# Substitutions in a minibinder against a MaoC family dehydratase

The chosen site on this MaoC family dehydratase from Pseudorhodobacter sp. posed a mixed chemical problem. Its strands placed greasy side chains beside arginines, a short loop offered polar backbone groups, and a largely nonpolar stretch ran toward the C-terminus. A binder had to cover the hydrophobic surface without leaving buried polar groups short of partners.

Target sequence: MTRLLPPGLHLYDALQPGDYFDTNTAQITAAMIRTFADLTGDRFDIHISDEGAQAHGFPAQVAHGLLVLSVIEGLKASAPVQLNSFASLGWTWQFMRPVLAGDTVQCRIALLNKRRAGPMSGLLTLQVTARNQHGHTVQQGETRLMVHGAVAGALMPATAFNV

The starting binder, a 73-residue helical protein: MTELEKEKEKVKKLMKEEIRAILKDVSDYHDDKMAIAYAKSVAKFYREKAKGEFKKAVLEGAEEAIKEFKASR

All structures and binding effects described here were computed, and none was measured. Each design was made from, and compared with, the best so far, called the working design. Residues numbered above 73 belong to the target, and all substitutions were in the binder.

## E18A

E18, in the binder's first helix, lay against the target loop at G118, P119 and M120, and hydrogen-bonded to the M120 backbone and to S121. On a first computational pass, E18A seemed to hurt binding.

The variant could not be placed reliably on the target. Alanine has no side-chain hydrogen-bond acceptor, so the loop probably lost an anchor. E18 stayed.

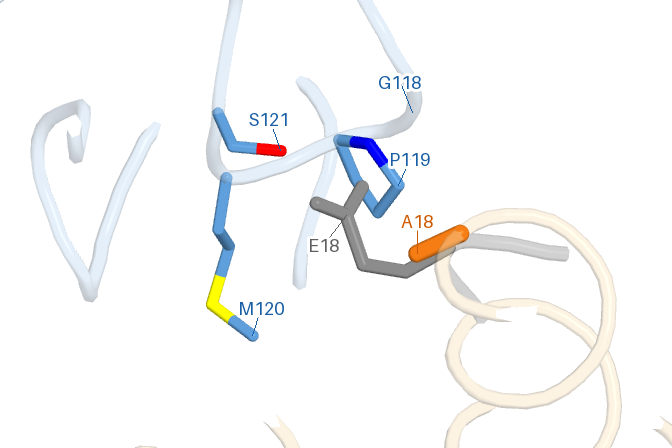
E18A beside target G118, P119, M120 and S121, with the old side chain gray, the new one orange and the target's residues blue. Dashes in these pictures mark polar contacts in a single prediction; the text follows the consensus of the predictions, so the two can differ.

## E18R

The same loop-binding glutamate was next exchanged for a long, positive side chain. The sequence containing E18R was predicted to bind far more loosely.

Again, no trustworthy complex emerged. Arginine donates hydrogen bonds where glutamate accepts them, so the loop apparently needed more than length and polarity. The substitution was dropped.

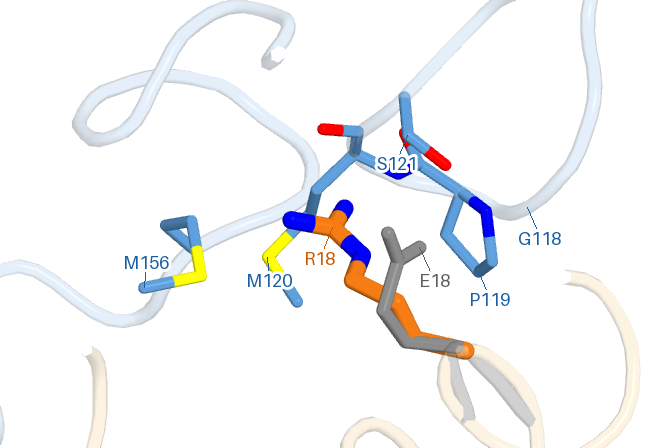
E18R, laid onto the earlier design's pose, near target G118, P119, M120, S121 and M156.

## K51E

K51, in the loop after the binder's second helix, touched target T159, A160 and F161 and made a backbone-to-backbone hydrogen bond with A160. In this binder, K51E boosted predicted binding and was carried forward.

E51 rested against M156 and P157 instead. Binder V11 and Y46 traded F161 for L155, Y46 gained a hydrogen bond to the M120 backbone, and L14 lost M156. The benefit may have come from this resettling of the target's C-terminal stretch more than from the charge itself.

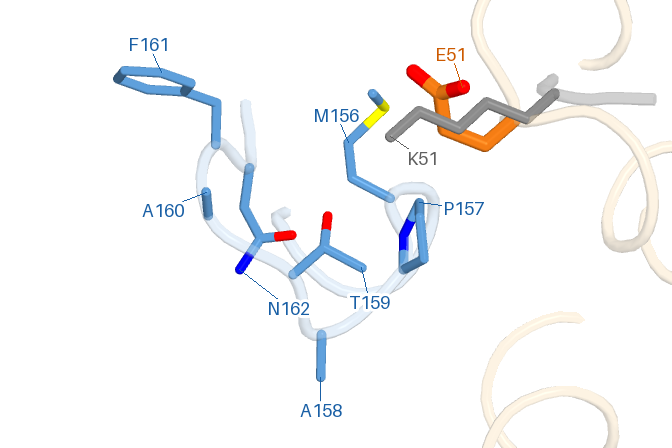
K51E alongside the target stretch from M156 to N162.

## A50V

In the same binder loop, A50 only grazed target L155. Binding was modelled for A50V, which helped, and valine joined the working design.

V50 sat properly against L155, and binder F54 picked up F161. The extra methyl groups probably filled a small hydrophobic gap.

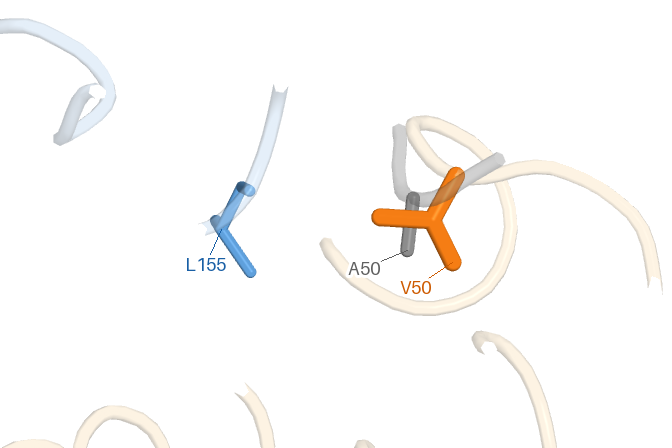
A50V next to target L155.

## D25I, F45K and E51L

D25, in the first helix, formed a salt bridge with target R115 and touched M146. F45, in the second, lay against H148, while E51 by now had no lasting target contact. Together, the substitutions were predicted to make the binder superior to the working design, and all three were kept.

I25 contacted A117 and M146. L51 lay along A158, T159 and A160, with a backbone hydrogen bond to A158. K45 scarcely reached H148, binder Y46 lost its hydrogen bonds to M120 and H148, and K49 left V151. Added nonpolar packing plausibly outweighed these losses and the missing salt bridge, but no single substitution could be credited.

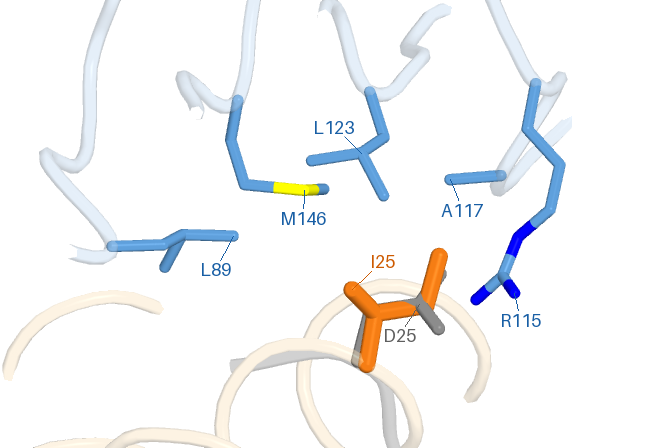
D25I among target L89, R115, A117, L123 and M146.

## Y29F, K45E and V50Y

Binder Y29 rested on target L89 and R144, K45 brushed H148, and V50 now touched A158. The triple mutant was expected to bind less avidly than the working design and was set aside.

F29 kept the tyrosine's partners, E45 hydrogen-bonded to H148, and Y50 contacted M156. The large ring at position 50 may have fitted poorly where valine had suited, though the contacts did not single out a cause.

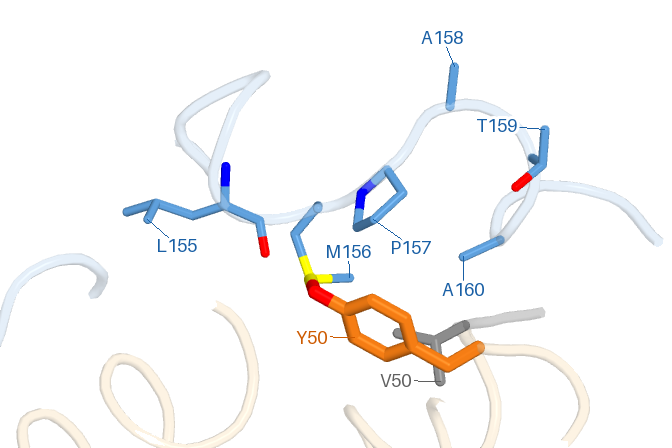
V50Y beside the target stretch from L155 to A160.

## D28E and H30Q

D28, late in the first helix, had no persistent partner on the target, and H30, in the following loop, hydrogen-bonded to the backbone of target S88. In the calculations, D28E with H30Q seemed to help binding, so both were adopted.

E28 formed a salt bridge with R115, presumably because it was one methylene longer than aspartate. Q30 preserved the S88 bond and added contact with L89, while binder I25 and Y29 both reached L123. Either substitution, or both, could have supplied the gain.

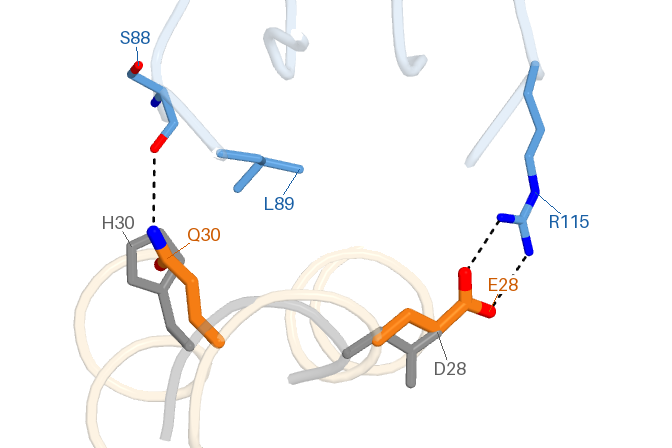
H30Q and D28E with target S88, L89 and R115.

## E17N

E17, in the first helix, leaned on target P119. The sequence containing E17N was predicted to bind about as tightly as before.

The shorter asparagine hardly touched P119, suggesting that this contact contributed little. The working design kept E17.

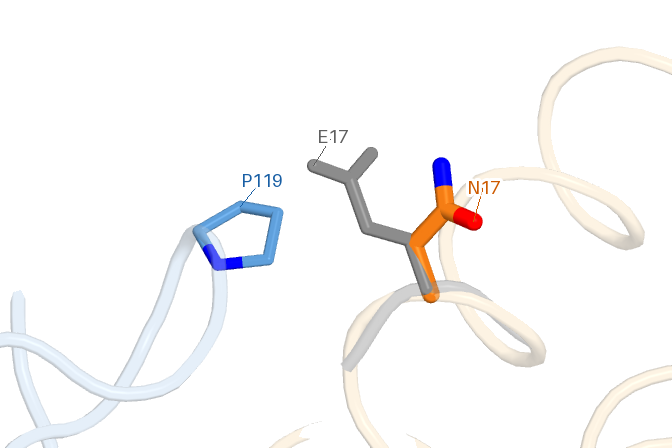
E17N near target P119.

## E18P, L51I and F54L

E18 still held the target loop from G118 to S121. L51 had its backbone bond to A158, and both it and F54, in the third helix, contacted A158 and F161. In this binder, the three substitutions sharply reduced predicted binding and were discarded.

The modelling gave no dependable binding arrangement. E18P was the likeliest cause, given the earlier results at that position: proline removes the carboxylate and also disrupts helices. The other substitutions could have contributed.

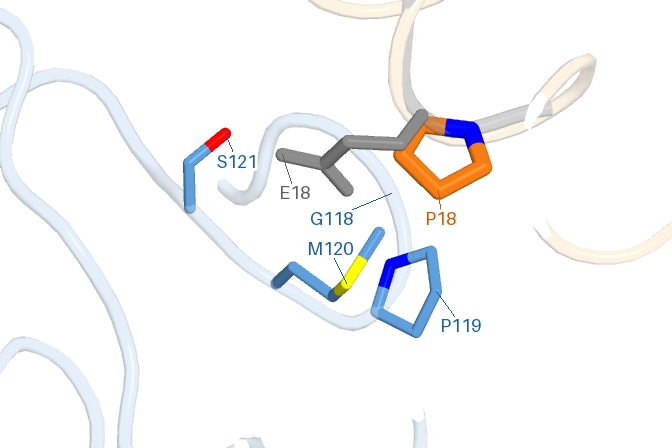
E18P beside target G118, P119, M120 and S121.

## K49N

K49, at the end of the second helix, made only glancing contact with target T159. Binding was computed for K49N, which neither clearly helped nor hurt.

N49 had no steady partner, and a new hydrogen bond from binder K45 to H148 brought no evident net gain. Position 49 appeared peripheral, and the lysine remained.

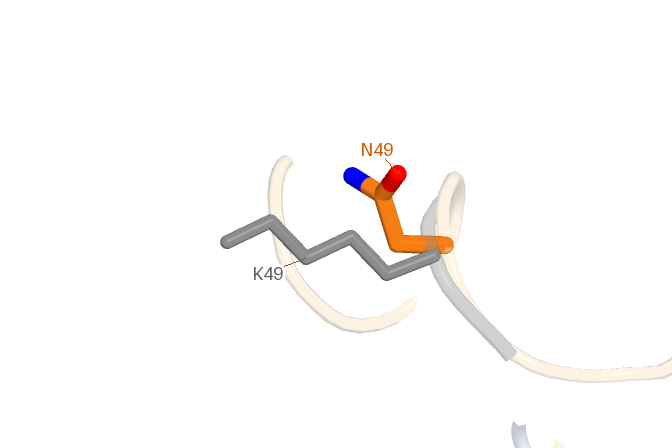
K49N, with no target residue close enough to be drawn.

## L51I

L51, which touched target A158 and F161 and bonded to the A158 backbone, was now changed alone. L51I left the binder roughly on par with the working design in predicted binding.

I51 retained only F161, while binder V50 regained L155. The backbone bond thus seemed dispensable, and this substitution alone was unlikely to explain the earlier triple mutant's decline. Leucine was retained.

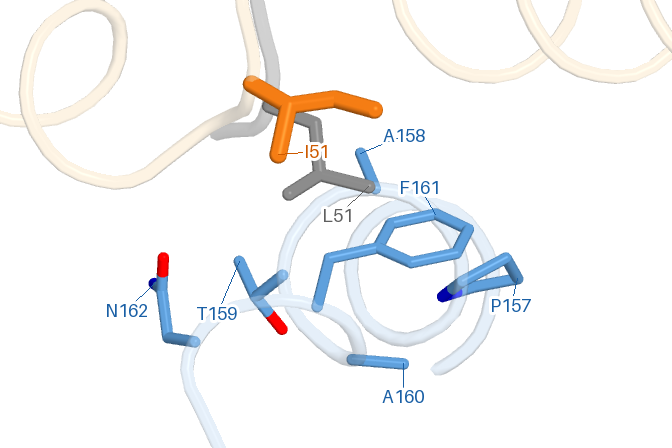
L51I alongside the target stretch from P157 to N162.

## I25Q

Binder I25 sat among target R115, A117, L123 and M146. The I25Q mutant was expected to bind much less avidly than the working design.

No convincing pose was found. Burying an amide in this mostly nonpolar patch probably cost hydration without replacing the packing of isoleucine, which stayed.

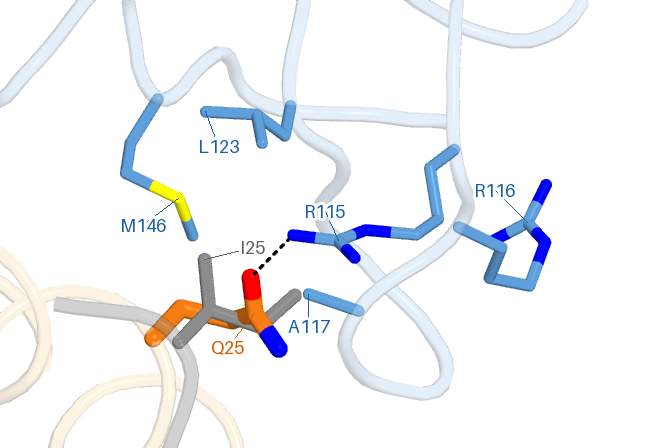
I25Q among target R115, R116, A117, L123 and M146.

## L51K

Here the leucine lying against target A158 and F161 reverted to the original lysine. L51K seemed about neutral for computed binding and was not adopted.

K51 returned to T159 and A160, hydrogen-bonding to the backbone of each. The target's C-terminal stretch apparently accommodated different side chains, which also argued against reading the earlier K51E gain as a simple charge preference.

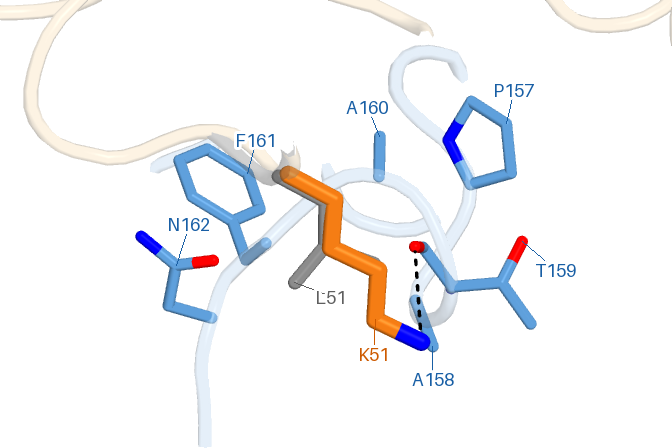
L51K alongside the target stretch from P157 to N162.

## A21G

A21, in the first helix between E18 and I25, pressed against target A117. The sequence containing A21G was predicted to bind more tightly and became the working design.

G21 only skimmed A117 and G118, so new contacts did not explain the result. Glycine usually destabilizes a helix, but removing the methyl group may have let this one settle more comfortably against the target strand.

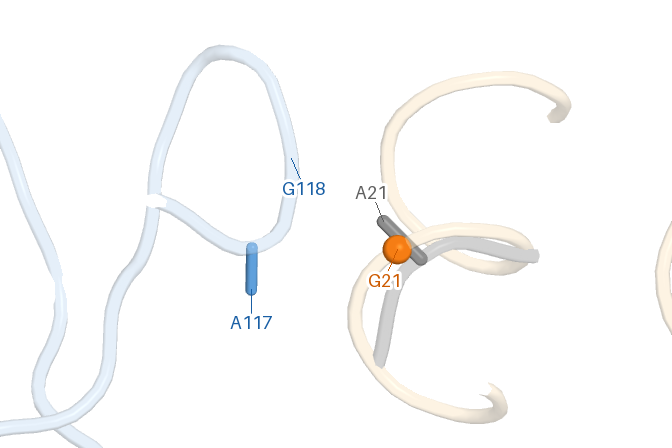
A21G facing target A117 and G118.

## L51F

L51, still in contact with target A158 and F161, was replaced with an aromatic residue. In this binder, L51F did not appreciably alter predicted binding.

F51 touched A160 and lacked the backbone bond to A158. The ring presumably found no pocket that rewarded its size, and leucine stayed.

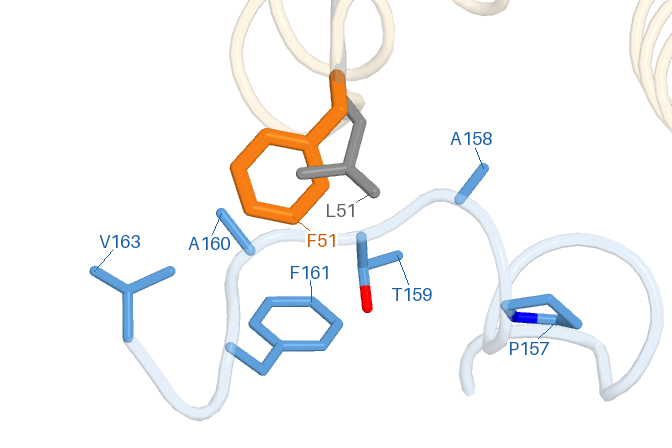
L51F near target P157 through F161 and V163.

## E7V and I25Q

E7, early in the first helix, touched target P157, and I25 occupied the patch formed by R115, A117, L123 and M146. Binding was modelled for E7V with I25Q, which hurt it severely, so neither was kept.

V7 had no stable contact. Q25 hydrogen-bonded to R115 and still touched A117 and M146, but no longer L123. Binder L14 lost A154, Q30 lost L89, and K24 moved away from the like charge of R115. Since I25Q had already caused a large predicted drop alone, it probably dominated here despite its new hydrogen bond.

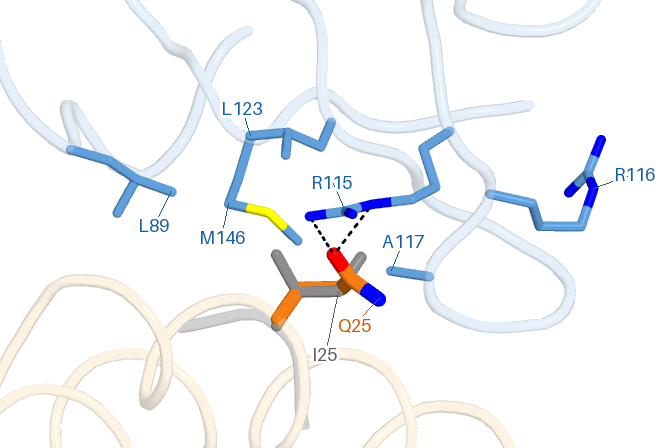
I25Q with target L89, R115, R116, A117, L123 and M146.

## What this target wants from a binder

The best design overall carried A21G, D25I, D28E, H30Q, F45K, A50V and K51L. It was predicted to bind far better than the starting binder, with a confidently modelled interface.

Final sequence: MTELEKEKEKVKKLMKEEIRGILKIVSEYQDDKMAIAYAKSVAKKYREKVLGEFKKAVLEGAEEAIKEFKASR

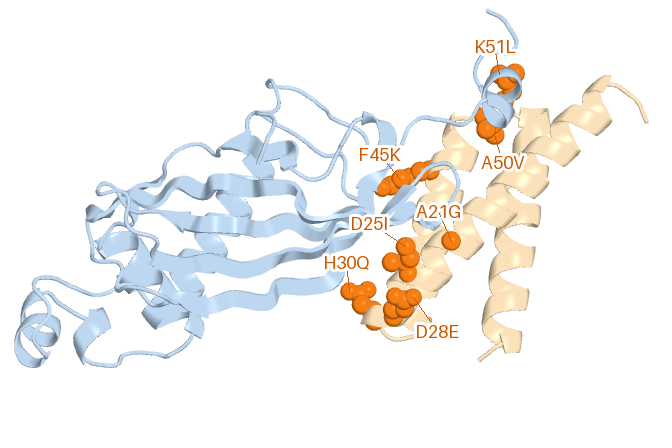
The whole final complex, with the target pale blue, the binder pale orange and the side chains that differ from the start as orange spheres.

The predictions favored an interface centered on the binder's first helix, with glutamate at 18 to hydrogen-bond to target M120 and S121, and hydrophobic isoleucine at 25 against A117, L123 and M146. Glycine was preferred to alanine between them at 21. Glutamate at 28, paired with R115, and glutamine at 30, against S88 and L89, were favored as a pair. At 50, a modest nonpolar side chain, valine, suited L155 and A158.

Binder L14, I22, V26, Y38, V42 and Y46 supplied further packing but were never varied. Positions 17, 49 and especially 51 tolerated the changes tried in the later designs.

The predictions argued most strongly against replacing E18 or putting glutamine at 25, and more tentatively against a bulky ring at 50. An added hydrogen bond was not enough on its own when the surrounding fit suffered.